# Mutating an antibody Fv against a DUF2622 protein

The target is a DUF2622 domain-containing protein from Morganellaceae.

Target sequence: MSEYLVRVEIYDASIEDYEFLHNAMSGIGMYKSLHIQGLDLKALPDGTYFGASLLTAIALRDRVLAISRPLSSDEPSIFVAQVSDWASCLHSLN

Starting Fv, numbered sequentially along each chain: VH: QVQLVQSGAEVKKPGASVKVSCKASGYTFTDDFIHWVRQAPGQGLEWMGYIDPDTGNTKYAQNFQDRVTMTRDTSISTAYMELSRLRSDDTAVYYCARGSDSGTGLAMDYWGQGTTVTVSS VL: DIVMSQSPSSLSASVGDRVTITCKSSQSITLRELGKLVLAWYQQKPGKSPKLLIYWADKLESGVPDRFSGSGSGTDFTLTISSLQPEDFATYYCQQSFNLFTFGQGTKLEIK

Modelled complex:
């Protein structure tokens, strides 16, 4: 199982389209927020998701493309990176 | 109605191979992984491996690595598990199970009915 | 590999009892960045396929009665049946999916 950072940009999307995107991404284990040091939720930057998956980076990209393409007026911009180390300065959701 | 329907019971001799099929319906076959899990008589569950039907990628438990092959045919939504060089302690019920790649915590939410494989000398 | 150890191996209880089954992993199975415990519980009745009860250690699968609950942290996990029913006679398995997939050896629950 690998940890991934995913950046997705969709174009001309409505608020409802972004809500659909976030829900669908959570369905494949990719989340907009992190737990850092226990209970605090921290927000990832807009269009950025983090999660764990059994998929390869290529397979995960293809799932993200299938989710995001119907929501975007142009081809979505997608970047998937498997992470081994990371650091952050993020704002709390609470 | 997610269903996984497995092939029928098999009786084999030591040294032979067995190939069990698992036909999926009620969902998009390539969206989720197929796991294979076996259970010897009176024993617990033993994970054998998984296949990603979309890519054909597999992962096997170490003790099966040299004897198991998992494949699929996406045109008929069917996964296969082949176990070679059978021995009497391979006598078990073999299950296929659907697992998400992450969405339900990698849990196996739907299971086939099981295929009894008997290996007798 | 991650070893999953269940306790007890077997258990007899009466209808209406509160039952607790424990599961211990040989190492932490926490996705710490996500705050998620990668632990599932299954019920298996004689001659039947396993049935998923709980995932993420504490999330109830759809259609599972709310008398079932799960909890845990790090390496120590519990399945609780708050008021045992006759149909709960079964063997229960925990399973980790943090690194590959490993089942506990099972706990057989018999109704007195």
């Amino acid at each position: 199982m690998s940890e991934y950072l995913v950046r997705v940009e969709i174009y001309d999307a409505s608020i409802e389209d972004y809500e659909f995107l976030h829900n669908a991404m959570s369905g494949i284990g990719m989340y907009k927020s992190l737990h850092i040091q226990g209970l605090d939720l921290k927000a990832l930057p807009d269009g950025t998701y983090f999660g764990a998956s059994l998929l390869t980076a290529i397979a995960l990209r293809d799932r993200v493309l299938a989710i995001s393409r119907p929501l975007s007026s142009d081809e979505p911009s997608i970047f998937v990176a498997q992470v081994s180390d990371w650091a952050s300065c993020l704002h709390s959701l609470n | 109605q997610v269903q996984l329907v497995q092939s029928g019971a098999e009786v084999k001799k030591p040294g032979a191979s067995v190939k069990v099929s698992c036909k999926a319906s009620g969902y998009t076959f390539t969206d989720d992984f197929i796991h294979w899990v076996r259970q010897a008589p009176g024993q617990g569950l033993e994970w054998m491996g998984y296949i990603d039907p979309d890519t054909g990628n597999t992962k096997y438990a170490q003790n099966f690595q040299d004897r198991v092959t998992m494949t699929r045919d996406t045109s008929i939504s069917t996964a296969y598990m082949e176990l070679s060089r059978l021995r009497s302690d391979d006598t078990a019920v073999y299950y296929c199970a659907r697992g998400s790649d992450s969405g339900t915590g990698l849990a196996m939410d739907y299971w086939g009915q099981g295929t009894t494989v008997t290996v007798s000398s | 590999d991650i070893v999953m150890s269940q306790s007890p191996s077997s258990l007899s209880a009466s209808v209406g009892d509160r039952v607790t089954i424990t599961c211990k992993s040989s190492q932490s199975i926490t996705l710490r960045e996500l705050g998620k415990l990668v632990l599932a519980w299954y019920q298996q009745k004689p001659g039947k396929s396993p049935k998923l009860l709980i995932y993420w250690a504490d999330k109830l699968e759809s259609g599972v009665p709310d008398r079932f609950s799960g909890s845990g942290s790090g390496t120590d996990f519990t399945l609780t049946i708050s008021s045992l029913q006759p149909e709960d006679f079964a063997t229960y398995y925990c399973q980790q999916s943090f690194n590959l997939f490993t089942f506990g050896q099972g706990t057989k629950l018999e109704i007195k």

All structures and effects on binding described here are computed predictions, not laboratory measurements.

## 1. VH S102D

Problem: VH Ser102 hydrogen-bonds to the backbone of target Ile28 and Gly29. What does S102D do?

Solution: The mutation is predicted to be tolerated, without gain, so the starting design remains the template. Asp102 only grazes target residues 26 to 29, and neighbouring VH Asp101 loses its contacts with target Leu54, Leu55 and Arg63. The contacts do not explain why these losses cost so little.

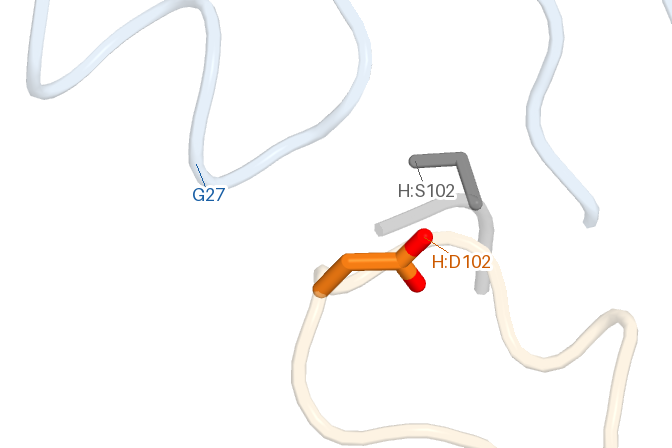
VH S102D near target Gly27, with the old binder laid onto the new pose, the old side chain gray, the new one orange and target residues blue. The close-ups each come from a single predicted structure, whose polar contacts are dashed; the discussion ignores those that don't recur across predictions.

## 2. VL E33Y

Problem: VL Glu33 rests against target Phe50 and Trp86, shares a backbone hydrogen bond with His35 and lies close to Glu3. How does E33Y fare?

Solution: It is predicted to strengthen binding greatly, and this mutant becomes the template. Tyr33 keeps the backbone bond, packs against target Tyr31, Leu34, Phe50, Gly51, Ala52 and Trp86, and hydrogen-bonds to the Ala52 backbone. The ring probably fills a largely nonpolar patch while removing repulsion between two glutamates. Elsewhere, VH Asp54 gains a salt bridge to target Arg63 and VL Arg32 engages target Trp86, although CDR-H3 gives up some contacts.

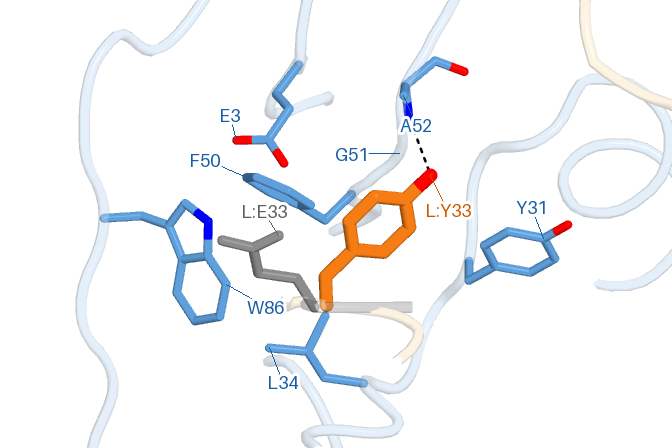
VL E33Y among target Glu3, Tyr31, Phe50, Ala52 and Trp86.

## 3. VH N57L

Problem: VH Asn57, in CDR-H2, only brushes target Thr56. What follows from N57L?

Solution: Binding is predicted to weaken, and the template stays. Leu57 does pack against Thr56, but VL Val38 loses contact with target Met1. A new contact alone need not improve a design.

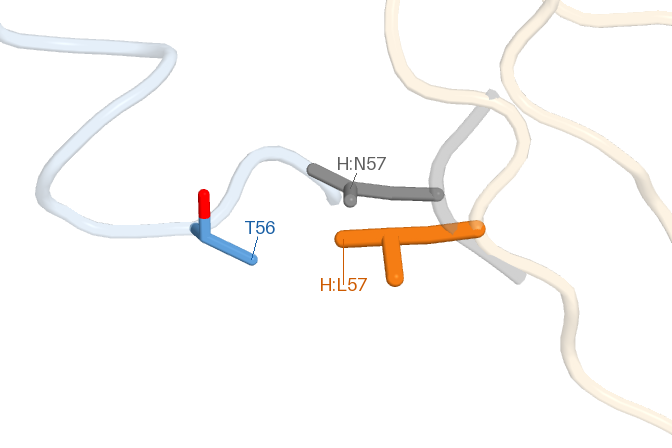
VH N57L beside target Thr56.

## 4. VH L106Y

Problem: VH Leu106, in CDR-H3, lies against target Met1 and Leu54. What happens with the aromatic ring of L106Y?

Solution: The mutation is predicted to be advantageous and is carried forward. Tyr106 retains both contacts and adds packing and a hydrogen bond with target Ser53, while VL Phe98 gains a backbone bond with target Met1. The larger side chain probably covers this surface more fully.

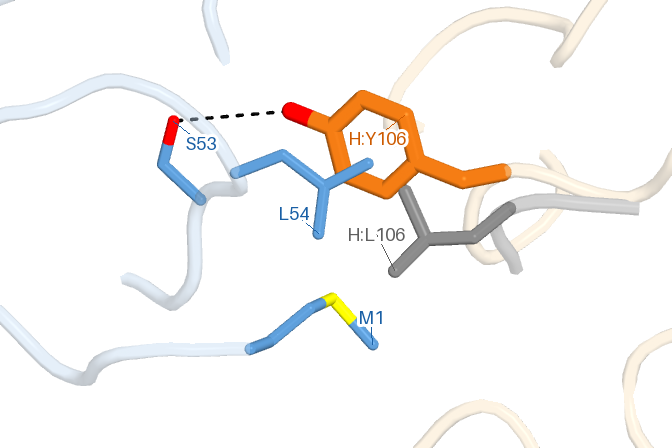
VH L106Y with target Met1, Ser53 and Leu54.

## 5. VH N57L with Tyr106 present

Problem: VH Asn57 still makes only glancing contact with target Thr56. How does N57L behave on this template?

Solution: Again it is predicted to be damaging and is left out. This time Leu57 scarcely reaches Thr56, and no other contact changes to explain the result. Perhaps a mostly exposed position suits a small polar residue better.

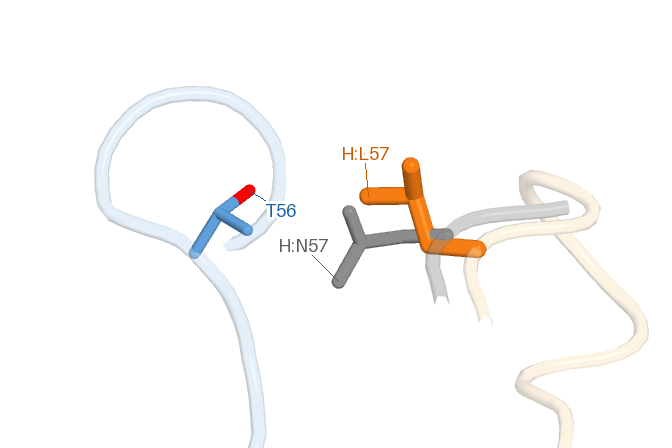
VH N57L and target Thr56.

## 6. VH S102A, VH Y106F and VL L37N

Problem: VH Ser102 now only skims target Ile28 and Gly29. VH Tyr106 touches target Met1 and Leu54 and hydrogen-bonds to Ser53, while VL Leu37 has no stable target contact. What do S102A, Y106F and L37N do together?

Solution: The combination is predicted to strengthen binding, and all three enter the template. Phe106 loses the hydrogen bond but adds packing against target Ala52. Ala102 grazes target Gly29 and Ala52, and Asn37 finds no lasting partner. VH Asp101 now bonds to target Ser53, and both it and VH Tyr50 bond to the target Leu54 backbone. These bonds may outweigh some lost VL contacts with target Met1, but no single mutation can take the credit.

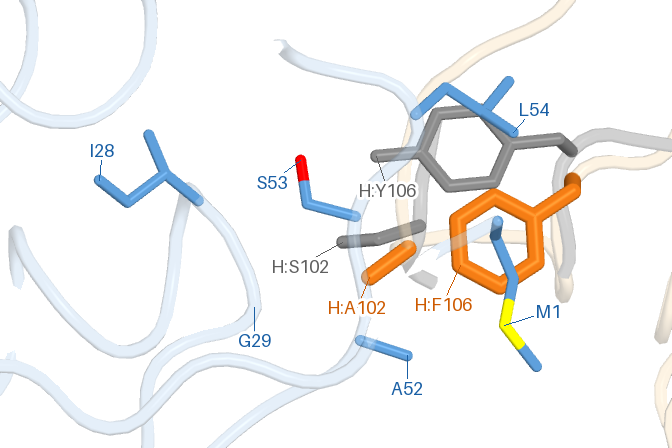
VH Y106F and S102A with target Met1, Ile28, Gly29, Ala52, Ser53 and Leu54.

## 7. VH T55E, VH D101I and VL L34Q

Problem: VH Thr55 brushes target Ala59, VH Asp101 bonds to target Ser53 and Leu54, and VL Leu34 leans on target Tyr31. What is the effect of T55E, D101I and L34Q?

Solution: They are predicted to weaken binding sharply, and none is kept. Glu55 packs against target Ala59 but approaches the like charge of Asp62. Ile101 trades its hydrogen bonds for contact with target Ile28, while Gln34 still meets target Tyr31. VH Tyr50 and VL Arg32 also lose hydrogen bonds. Repulsion and lost bonds are both plausible causes, and this mutant cannot separate them.

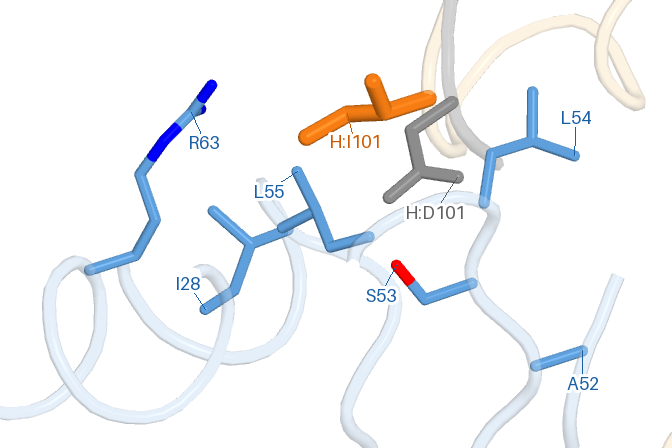
VH D101I with target Ile28, Ser53, Leu54 and Arg63.

## 8. VH T30W

Problem: VH Thr30, in CDR-H1, hardly reaches target Arg63. Does the added bulk of T30W matter?

Solution: The change is predicted to be tolerated but brings no advantage, so the template is unchanged. Trp30 makes equally faint contact with Arg63, suggesting that this position lies at the fringe of the interface.

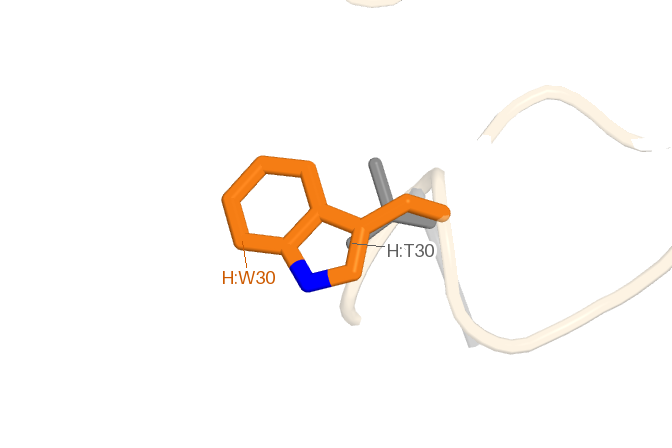
VH T30W, with no target residue close enough to be drawn.

## 9. VH F33Y

Problem: VH Phe33, also in CDR-H1, sits against target Leu54 and Leu55. What comes of adding a hydroxyl through F33Y?

Solution: This is predicted to be damaging, and Phe33 stays. Tyr33 touches both leucines, but VH Asp101 loses its bond to the target Leu54 backbone. The hydroxyl may disturb that polar arrangement.

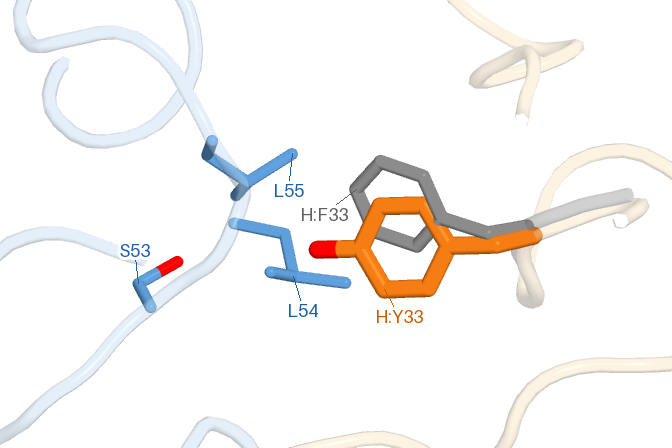
VH F33Y with target Ser53, Leu54 and Leu55.

## 10. VL L34I

Problem: VL Leu34, in CDR-L1, contacts target Tyr31. What does moving its branch point through L34I do?

Solution: Weaker binding is predicted, so the template keeps leucine. Ile34 adds contacts with target Phe50, Gly51 and Ala52. Despite further gains elsewhere, VH Tyr50 lets go of target Leu54, and VL Arg32 loses its bond to target Trp86. The altered shape may shift the Fv at the expense of more useful interactions.

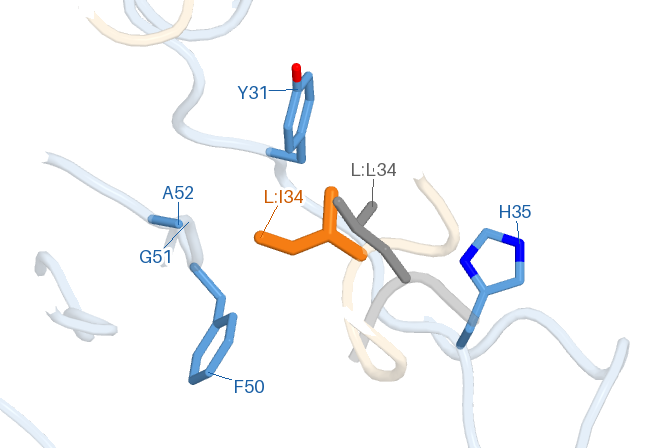
VL L34I with target Tyr31, His35, Phe50, Gly51 and Ala52.

## 11. VH D54Q, VH N57Y and VL L31V

Problem: VH Asp54 forms a salt bridge with target Arg63, VH Asn57 grazes target Thr56, and VL Leu31 touches target Met1 and Ala52. How does a mutant with D54Q, N57Y and L31V compare?

Solution: The set is predicted to be very damaging and is dropped. Gln54 replaces the salt bridge with a hydrogen bond and packing, although VH Asp52 now pairs with target Arg63. Tyr57 rests on target Thr56, and Val31 loses target Ala52. Altered charge pairing and shorter reach may both contribute, but their shares are unresolved.

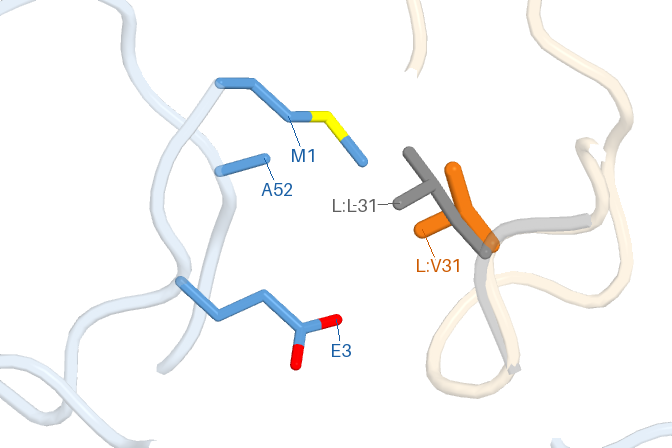
VL L31V from the combined mutant, with target Met1, Glu3 and Ala52.

## 12. VL L31G

Problem: VL Leu31 spans target Met1 and Ala52 from CDR-L1. What is the result of L31G?

Solution: Binding is predicted to weaken greatly, and the template stands. Gly31 has no stable target contact, and VH Tyr50 and VL Tyr33 lose their bonds to the backbone of target Leu54 and Ala52, respectively. A new salt bridge from VL Arg32 to target Asp85 does not compensate. Glycine probably leaves a gap and loosens the loop.

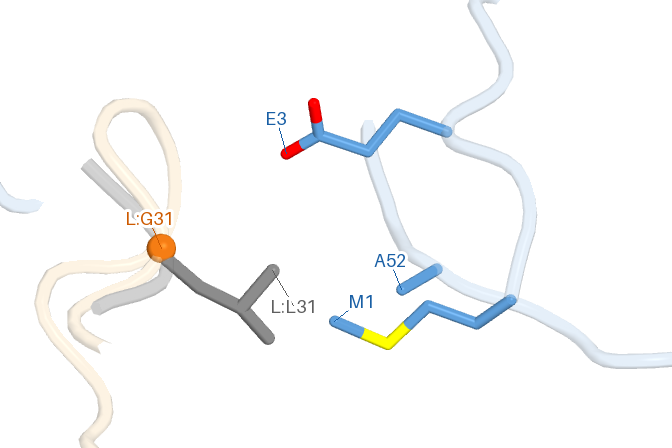
VL L31G with target Met1, Glu3 and Ala52.

## 13. VL L31V

Problem: With VL Leu31 still against target Met1 and Ala52, what does L31V do alone?

Solution: It is predicted to be damaging, though less so than glycine, and is not adopted. Val31 holds Met1 but misses Ala52. The order of leucine, valine and glycine suggests that nonpolar reach matters here.

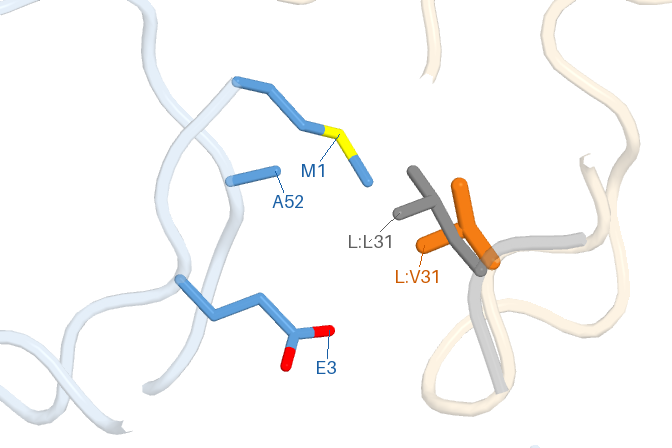
VL L31V alone, with target Met1, Glu3 and Ala52.

## 14. VH F106L

Problem: VH Phe106 covers target Met1, Ala52, Ser53 and Leu54. What happens when F106L restores the starting residue?

Solution: The reversal is predicted to weaken binding, so Phe106 remains. Leu106 touches only Met1 and Leu54, and VL Phe98 loses its packing against target Met1. Both aromatic residues have now ranked above leucine, probably because a ring extends to target Ser53.

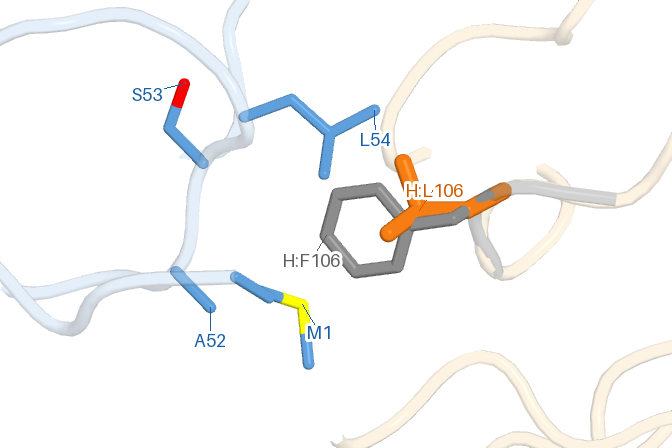
VH F106L with target Met1, Ala52, Ser53 and Leu54.

## 15. VH F33N, VH T55I and VL F101Y

Problem: VH Phe33 contacts target Leu54 and Leu55, VH Thr55 skims target Ala59, and VL Phe101, in CDR-L3, presses on target Leu54. Where do F33N, T55I and F101Y lead?

Solution: Together they are predicted to be severely damaging, and the template is retained. Ile55 packs against target Ala59, but Asn33 and Tyr101 scarcely meet target Leu54, and VH Asp101 loses its hydrogen bonds. Loss of aromatic packing around that leucine is a likely cause, though no mutation is isolated.

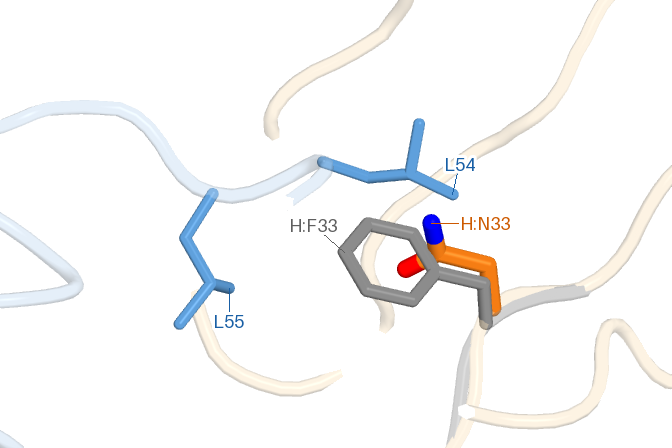
VH F33N with target Leu54 and Leu55.

## 16. VL Y33L

Problem: VL Tyr33 fills the patch around target Phe50 and Trp86 and bonds to the backbone of His35 and Ala52. How does Y33L fare?

Solution: It is predicted to weaken binding and is set aside. Leu33 keeps the His35 bond and touches target Leu34, Ile36, Phe50 and Trp86, but loses Tyr31, Gly51 and Ala52. VL Arg32 also releases target Trp86. Nonpolar character alone seems unable to replace tyrosine's broad ring and hydroxyl.

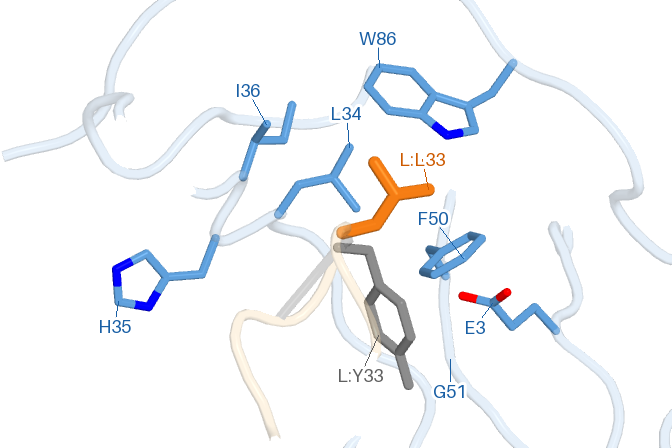
VL Y33L with target Leu34, His35, Ile36, Phe50 and Trp86.

## What the target wants from a binder

The best design is mutant 6, predicted to bind far more strongly than the start. It carries VH S102A and L106F with VL E33Y and L37N.

Final sequence: VH: QVQLVQSGAEVKKPGASVKVSCKASGYTFTDDFIHWVRQAPGQGLEWMGYIDPDTGNTKYAQNFQDRVTMTRDTSISTAYMELSRLRSDDTAVYYCARGSDAGTGFAMDYWGQGTTVTVSS VL: DIVMSQSPSSLSASVGDRVTITCKSSQSITLRYLGKNVLAWYQQKPGKSPKLLIYWADKLESGVPDRFSGSGSGTDFTLTISSLQPEDFATYYCQQSFNLFTFGQGTKLEIK

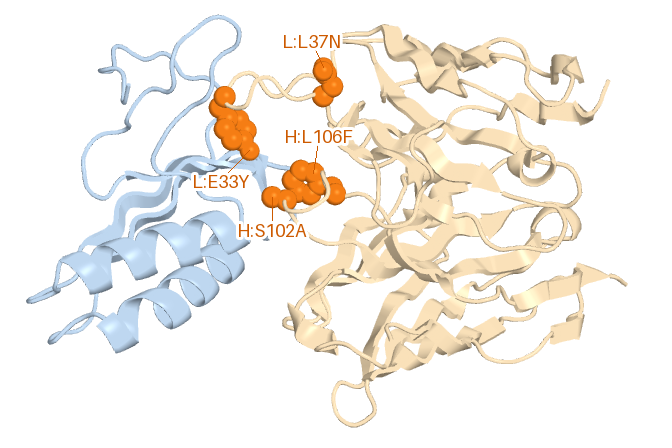
The whole final complex, with the target pale blue, the binder pale orange and side chains that differ from the start as orange spheres.

The predictions favor tyrosine at VL 33, filling the patch around target Phe50 and Trp86, and leucine at VL 31, long enough to reach both target Met1 and Ala52. They also favor an aromatic ring at VH 106, which joins VH Phe33, VH Tyr50 and VL Phe101 around target Leu54. Polar support comes from VH Asp101 at target Ser53 and Leu54, VH Asp54 at target Arg63, and VL Arg32 at target Trp86, although none of these is mutated alone.

The predictions argue against an acidic residue at VL 33 near target Glu3, a shorter side chain at VL 31, a hydroxyl on VH Phe33, isoleucine at VL 34 and leucine at VH 57. Extra bulk appears to pay where it fills the central nonpolar surface, but brings no predicted gain at the fringe.